# Designing a minibinder against the ribonuclease P protein

Target, the ribonuclease P protein component from Picosynechococcus sp.: MGLPKEHRLKHWRDFKTIYSQGKRFRGDALAIILLPQPAAPTKIGISISRKVSKKAVVRNLIKRRIRHACRTLLPQIQPGWHIVIAVRYNARECEYEHFLQELKRLLIQAEVFHGH

Starting binder, a helical protein of 93 residues: SPEERDQAASDRLFDQLQEAKKSPEISEPLRELMGAVMYAIDAHGITAEQAAAMLRRGFAALSPAVQEEQLAVLERLGRNSPEAQKLYELVRQ

Folding the sequences together gives this model.
């Protein structure tokens, strides 16, 4: 269900570095911020604030749906990237399929999807 | 809705900071401050007003030499960059 450990961003310091140095691509429900990390596996983290929902159970459900989409797309994502997925307000109404399609589109825009 | 207007305002500020920080003339302390503000928008859901205040206070806490140097840089960059001009206006108070 979750991402393999080698593909998880774990440390808040890594998130801040990505925001300081990375590039953002914005969608309706999600944004992604990416920073190159050559010769390393791609790592993905999810950032979601209480502005999206004050209920922890809702935020955790949204994270699970996004992680599922990430796991599905992972074989098609180029190695060598640190990626933060920032959850936007509109994500509250989204299911797995929406996240899958939007993440795919954003990753294509960022030129880190294999199918290019 | 008030939530949509705030999101639009914070998106604009985020994008302005992201564009402005591309310049190699932005010092590392200022770049780190800008990144911290951008992170707070996404991770802590602060409003655009709160983000601007965080930026102003963080800039004022930088050393006087960095403040003086970076104000001159932002003013110069602002002639050809609306994003740098916005950042200049925000930090000079």
């Amino acid at each position: 269900m979750g991402l393999p450990k080698e593909h998880r961003l774990k440390h808040w310091r890594d998130f801040k570095t990505i925001y300081s140095q990375g590039k953002r691509f914005r969608g309706d429900a999600l944004a992604i911020i990416l920073l190159p990390q050559p010769a390393a596996p791609t790592k993905i983290g999810i950032s979601i604030s209480r502005k999206v929902s004050k209920k922890a159970v809702v935020r955790n459900l949204i994270k699970r749906r996004i992680r599922h989409a990430c796991r599905t797309l992972l074989p098609q994502i180029q190695p060598g990237w640190h990626i933060v997925i920032a959850v936007r307000y509109n994500a509250r109404e989204c299911e797995y399929e929406h996240f899958l399609q939007e993440l795919k589109r954003l990753l294509i825009q960022a030129e880190v999807f294999h199918g290019h | 809705s008030p939530e949509e207007r705030d999101q639009a305002a914070s998106d604009r500020l985020f994008d302005q900071l992201q564009e402005a920080k591309k310049s190699p003339e932005i010092s590392e302390p200022l770049r780190e401050l800008m990144g911290a503000v951008m992170y707070a928008i996404d991770a802590h859901g602060i409003t655009a007003e709160q983000a601007a205040a965080m930026l102003r206070r963080g800039f004022a806490a930088l050393s006087p030499a960095v403040q003086e140097e970076q104000l001159a840089v932002l003013e110069r960059l602002g002639r050809n960059s609306p994003e740098a001009q916005k950042l200049y206006e925000l930090v000079r108070q």

The target site combines aromatic residues (Trp12, Phe15, Tyr19, Tyr89) with positively charged ones (Lys16, Arg24, Arg26, Lys51, Arg88). The binder faces it mainly with its first two helices.

All structures and outcomes here are computed predictions, not measurements. Each round changes the reference, meaning the best binder so far, which is initially the starting design.

## Q7A+A43S

Binder Gln7 hydrogen-bonds to the backbone of target Tyr89, while Ala43 grazes target Ser47, Ile48 and Ser49. What happens when one loses its polar group and the other gains one?

The variant ranks worse. Ser43 bonds to target Ser47, and binder Ser10 to target Lys51, but Ala7 holds nothing, and packing against target Tyr89 and Ala86 disappears. The losses apparently outweigh the gains.

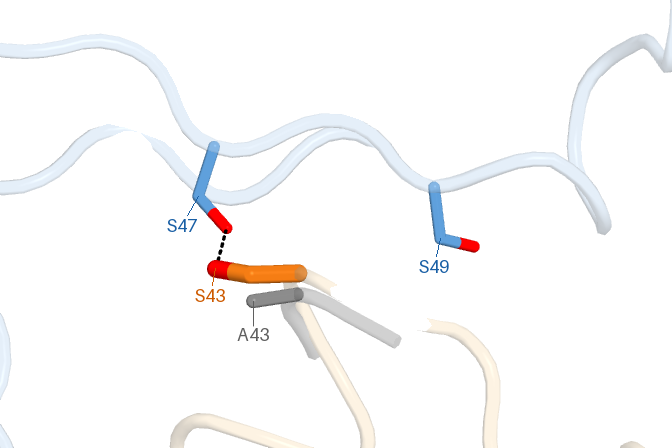
A43S beside target Ser47 and Ser49, with the old side chain gray, the new one orange and target residues blue. The close-ups each come from a single predicted structure, whose polar contacts are dashed; the discussion ignores those that don't recur across predictions.

## A9G+A20V

Neither alanine, both in helix 1, steadily touches the target. Does replacing them matter?

The pair is predicted to be harmless but no improvement, so the reference stays. Neither new residue makes a lasting contact.

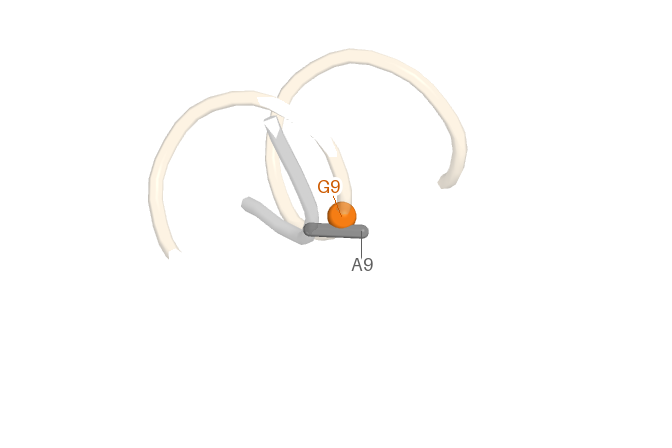
A9G, with no target residue near enough to draw.

## Q7Y+S10W+D42Y

Gln7 bonds to target Tyr89, and Ser10 brushes target Lys51. Asp42, in helix 2, hydrogen-bonds to target Tyr19, rests against Ala86 and pairs with Arg24. How do three aromatics fare here?

The design is predicted to bind far worse, with no reliable pose. Crowding or the lost carboxylate could be responsible.

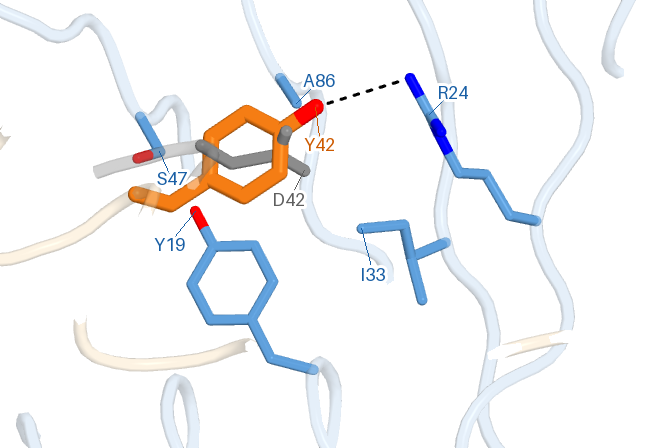
D42Y among target Tyr19, Arg24, Ile33, Ser47 and Ala86.

## K21R+G45S

Lys21 hydrogen-bonds to the backbone of target Ser20, and loop residue Gly45 skims target Ser49 and Lys51. What do two conservative changes do?

They are expected to reduce affinity sharply, and the binder's placement becomes uncertain. Arginine may fit differently, or the loop may need backbone angles that favor glycine.

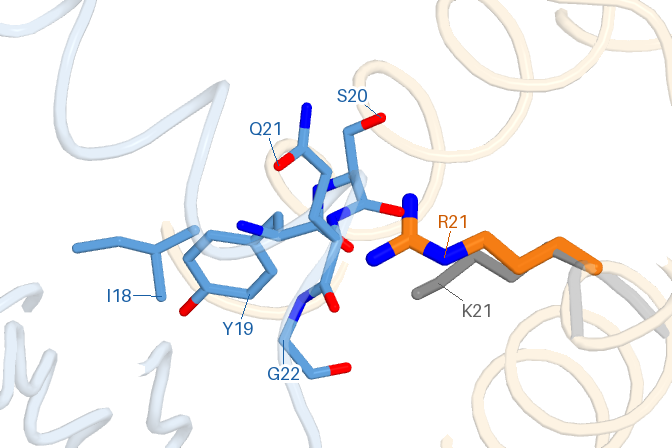
K21R, overlaid on the earlier pose, near target Ile18, Tyr19, Ser20, Gln21 and Gly22.

## M38V+Y39V

In helix 2, Met38 lightly touches target Tyr19, and Tyr39 lies against target Phe15, Lys16 and Tyr19. How does valine serve at both?

The result is far inferior by the score, without a dependable pose. Valine is short and a poor helix former, so both reach and shape may suffer.

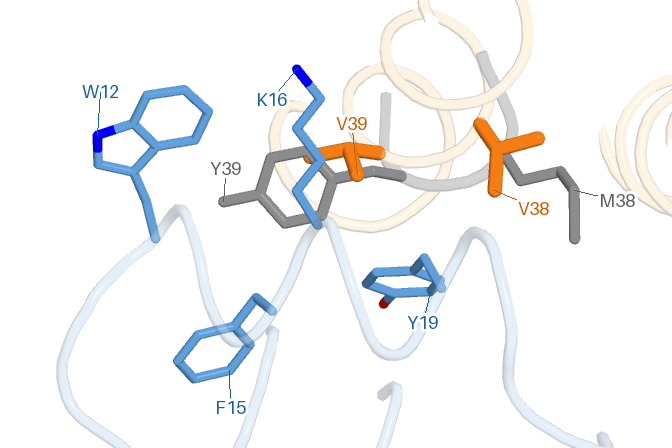
Y39V and M38V facing target Trp12, Phe15, Lys16 and Tyr19.

## E3K+S10A+Y39F

Glu3 leans on target Tyr89, Ser10 sits by target Lys51, and Tyr39 covers the patch around target Phe15. What follows from reversing a charge and removing two hydroxyls?

Predicted binding is worse. Lys3 and Ala10 hold nothing, and Phe39 keeps target Phe15 and Tyr19 but loses Lys16. Binder Asp6 also releases target Lys51, and Gln7 its hydrogen bond, suggesting that the start of helix 1 loosens.

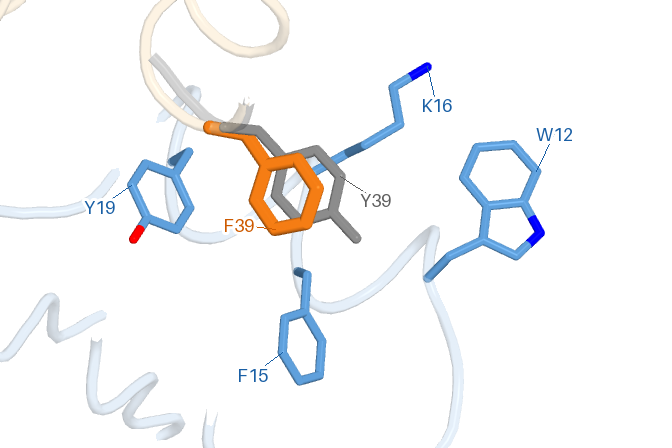
Y39F beside target Trp12, Phe15, Lys16 and Tyr19.

## D15E+G45K

Binder Asp15 forms salt bridges with target Arg24 and Arg26, while Gly45 lies near target Lys51. What about a longer acid and an added lysine?

The pair ranks far worse, and no convincing complex emerges. Glutamate may overshoot the arginines, or the loop may again miss its glycine.

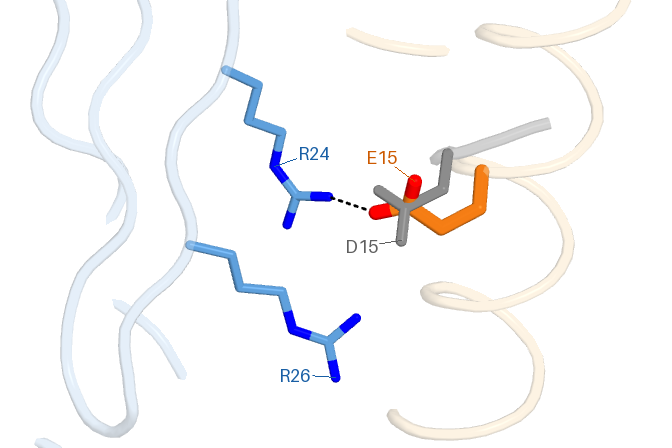
D15E near target Arg24 and Arg26.

## K21E+R31N

Lys21 bonds to target Ser20, which Arg31 only grazes from helix 2. How does the binder respond to giving up both positive charges?

This is predicted to be very harmful, leaving the pose unresolved. Glutamate cannot donate hydrogen bonds to backbone carbonyls as lysine can, though Asn31 may contribute.

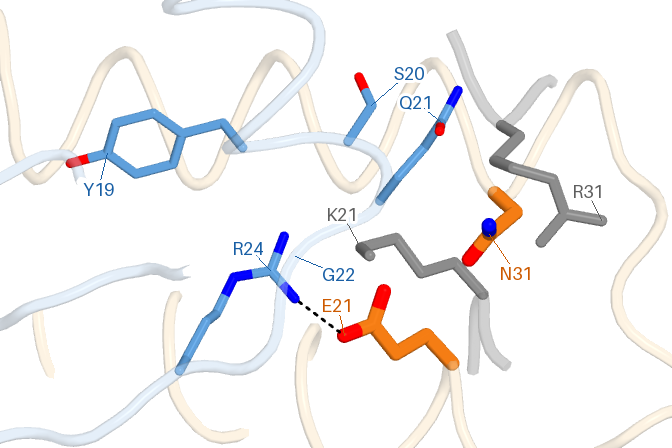
K21E and R31N near target Tyr19, Ser20, Gln21, Gly22 and Arg24.

## D15N+D42A

Both aspartates pair with target Arg24; Asp15 also reaches target Arg26, and Asp42 target Tyr19. What does neutralizing them do?

The variant is far inferior by the score and has no trustworthy pose. Neither replacement can form a salt bridge, a plausible cost on this positive surface.

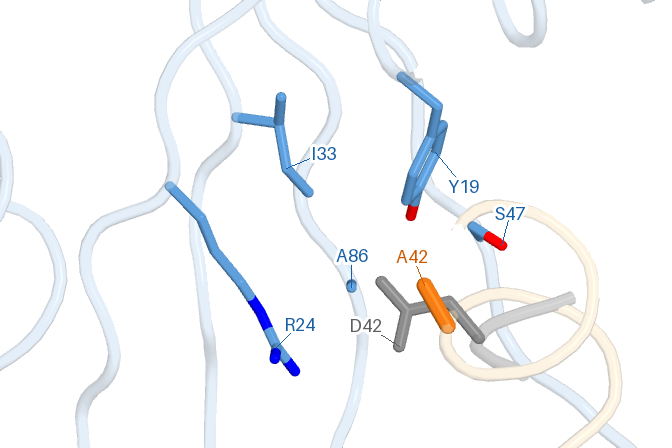
D42A, overlaid on the earlier pose, among target Tyr19, Arg24, Ile33, Ser47 and Ala86.

## Y39M+A43H

Tyr39 covers target Phe15, Lys16 and Tyr19, while Ala43 hardly reaches target Ser47. How do a flexible chain and a new ring compare?

They rank about level with the reference, which stays. Met39 keeps all three partners, both new residues touch target Trp12, and His43 bonds to target Ser47. Extra contacts need not improve a prediction.

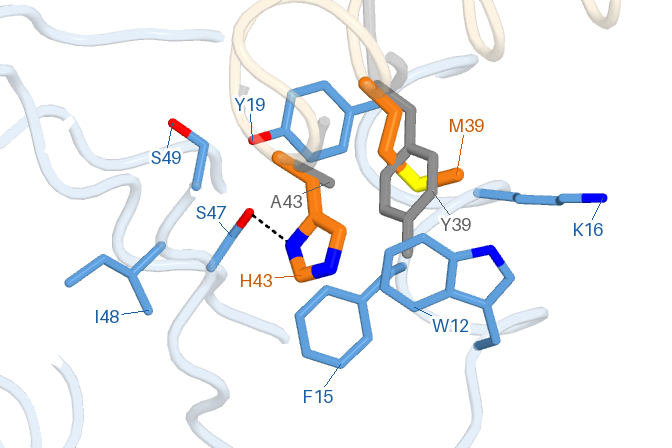
Y39M and A43H by target Trp12, Phe15, Lys16, Tyr19, Ser47, Ile48 and Ser49.

## Q16M+E28P

Binder Gln16, in helix 1, and Glu28, early in helix 2, have no lasting target contact. What comes of changing them?

The design is predicted to bind far better and becomes the reference. Neither new residue engages the target, although binder Met38 now nestles against target Tyr19 and Gln7 loses its hydrogen bond. Contacts hardly explain the gain; proline may steady the start of its helix.

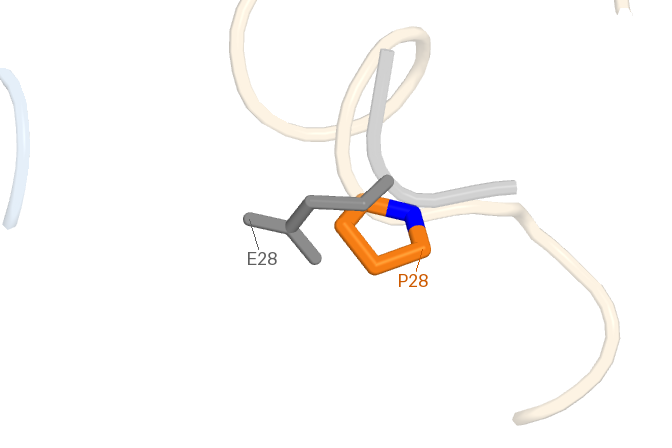
E28P, with no target residue within drawing range.

## G35S+D42T

In helix 2, Gly35 skims target Tyr19 and Ser20, while Asp42 bonds to Tyr19 and touches target Ala86. How do two small hydroxyl side chains fare?

They rank far worse, with no settled pose. Position 35 may lack room for a side chain, and every variant replacing Asp42 has fared badly, though always with other changes.

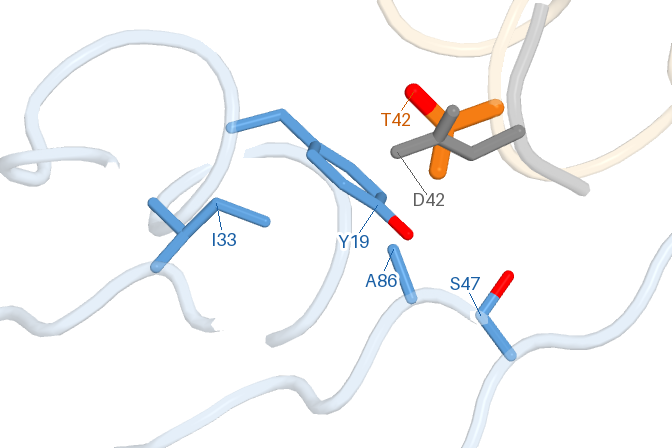
D42T among target Tyr19, Ile33, Ser47 and Ala86.

## D11Q+G35Q+I41V

Asp11, in helix 1, pairs with target Arg26 and Arg88. Gly35 lies by target Tyr19, and Ile41 brushes target Ser49. What do two glutamines and a valine bring?

Affinity is expected to fall steeply, and the pose is unreliable. Lost salt bridges or crowding at position 35 could each explain it.

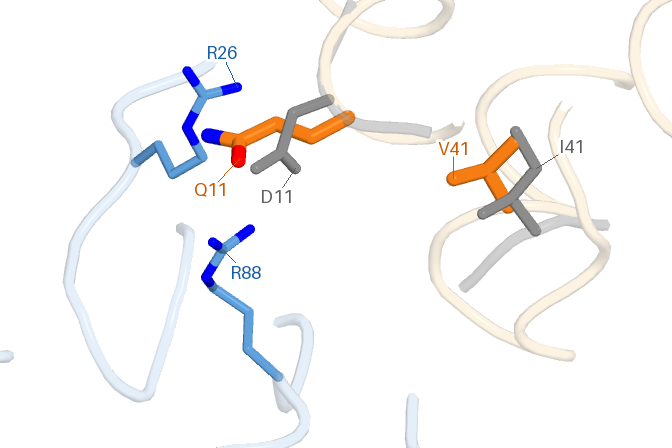
D11Q and I41V, overlaid on the earlier pose, with target Arg26 and Arg88.

## F14N+Y39R

Binder Phe14 rests on target Tyr19 and Arg24, and Tyr39 on target Phe15, Lys16 and Tyr19. What if both rings give way to polar groups?

Predicted binding is far worse, with no clear placement. Nonpolar cover is probably lost, and Arg39 would bring positive charge near target Lys16.

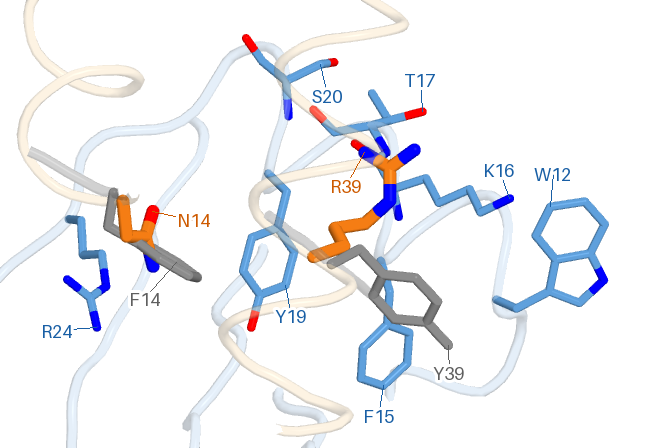
Y39R and F14N, overlaid on the earlier pose, near target Trp12, Phe15, Lys16, Thr17, Tyr19, Ser20 and Arg24.

## D11E+Y39F+I46W

Asp11 bridges target Arg26 and Arg88, Tyr39 covers its usual patch, and the backbone of loop residue Ile46 bonds to target Lys51. How do a longer acid, a plainer ring and a bulkier loop combine?

The variant ranks far worse. Phe39 and Trp46 preserve the old contacts, but Glu11 keeps only target Arg88. The lost grip on target Arg26 is a plausible cause.

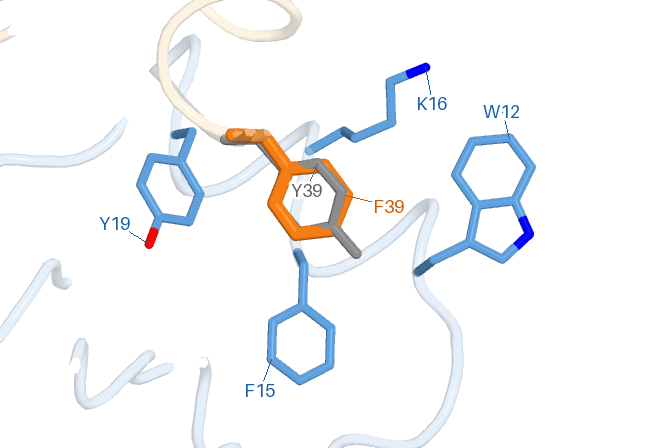
Y39F facing target Trp12, Phe15, Lys16 and Tyr19.

## Y39F+E68R

Tyr39 lies on target Phe15, Lys16 and Tyr19, while Glu68, in helix 4, has no steady target partner. How does phenylalanine fare in this company?

The pair is superior by the score and becomes the reference. Phe39 keeps the same partners, and Arg68 gains none. Binder Phe14 leaves target Tyr19, and Gln18 and Lys21 lose bonds to target Gly22, so contacts do not explain the improvement. It does suggest that the previous round suffered from D11E or I46W.

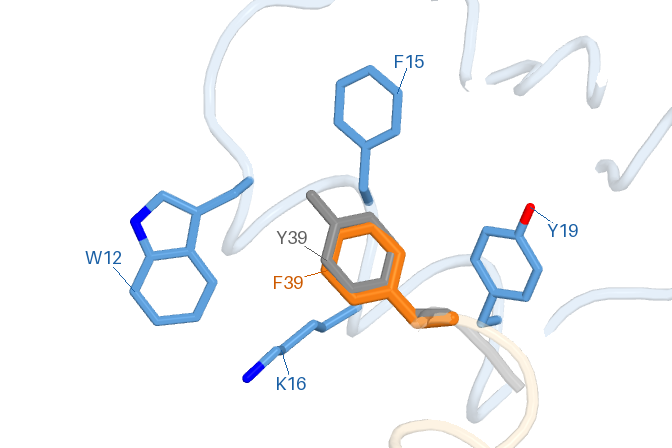
Y39F against target Trp12, Phe15, Lys16 and Tyr19.

## L17F+F39Y+A52E

Phe39 covers that same patch, while Leu17 (helix 1) and Ala52 (helix 3) make no sustained target contact. What happens when the hydroxyl returns alongside these changes?

The trio is expected to enhance affinity and is carried forward. Tyr39 retains the same partners, Phe17 and Glu52 gain none, and binder Lys21 regains its bond to target Gly22. Since either ring at position 39 has accompanied a gain, the hydroxyl is probably not decisive.

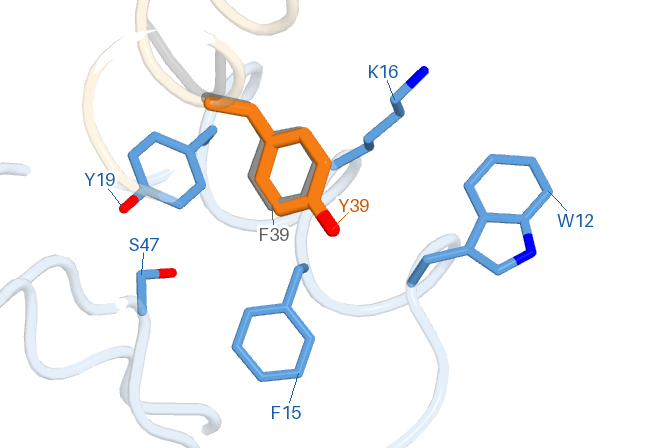
F39Y near target Trp12, Phe15, Lys16, Tyr19 and Ser47.

## Q7E+R12E+H44Q

Gln7 touches target Arg88 and again bonds to the backbone of target Tyr89. Binder Arg12 has no steady target partner, and His44 grazes target Ser49. What does more negative charge do?

The ranking is essentially unchanged, so the reference stays. Glu7 keeps those contacts, adding a salt bridge to target Arg88 and packing against Tyr89; Glu12 and Gln44 add nothing. Exposure to water may limit the new bridge's value.

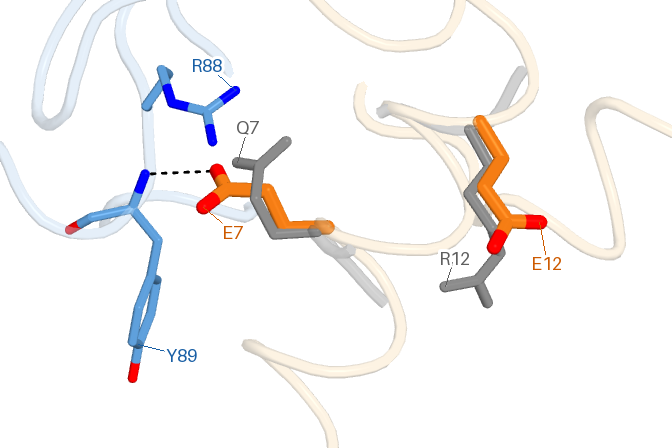
Q7E and R12E with target Arg88 and Tyr89.

## What this target wants

The best design carries Q16M+L17F+E28P+A52E+E68R: SPEERDQAASDRLFDMFQEAKKSPEISPPLRELMGAVMYAIDAHGITAEQAEAMLRRGFAALSPAVQREQLAVLERLGRNSPEAQKLYELVRQ

It ranks far better than the start and has a confidently predicted interface, yet none of its new residues steadily touches the target.

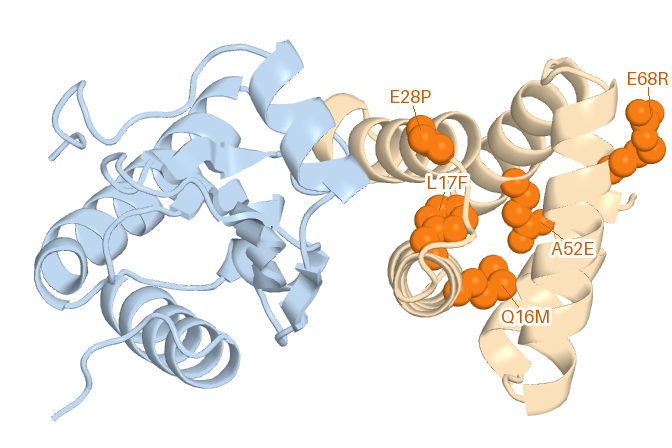
The final complex, with the target pale blue, the binder pale orange and side chains differing from the start as orange spheres.

The predictions favor short acids on helix 1: Asp6 for target Lys51, Asp11 for target Arg24, Arg26 and Arg88, and Asp15 for target Arg26. Along that helix, Glu3 and Gln7 meet target Tyr89, Phe14 and Gln18 rest on target Arg24, and Lys21 bonds to the backbone of target Tyr19, Ser20 and Gly22.

On helix 2, they favor a large, uncharged side chain at position 39 (tyrosine, phenylalanine or perhaps methionine) over target Phe15, Lys16 and Tyr19. Met38 packs against that target tyrosine and Asp42 hydrogen-bonds to it, while the backbone of Ile46 holds target Lys51.

The predictions disfavor lengthening or neutralizing Asp11 and Asp15, replacing Phe14, Lys21, Asp42, Gly35 or Gly45, and placing valine or arginine at position 39. Because changes always came in groups, each warning is an inference. The favored approach is to preserve this interface and explore the positions that support it.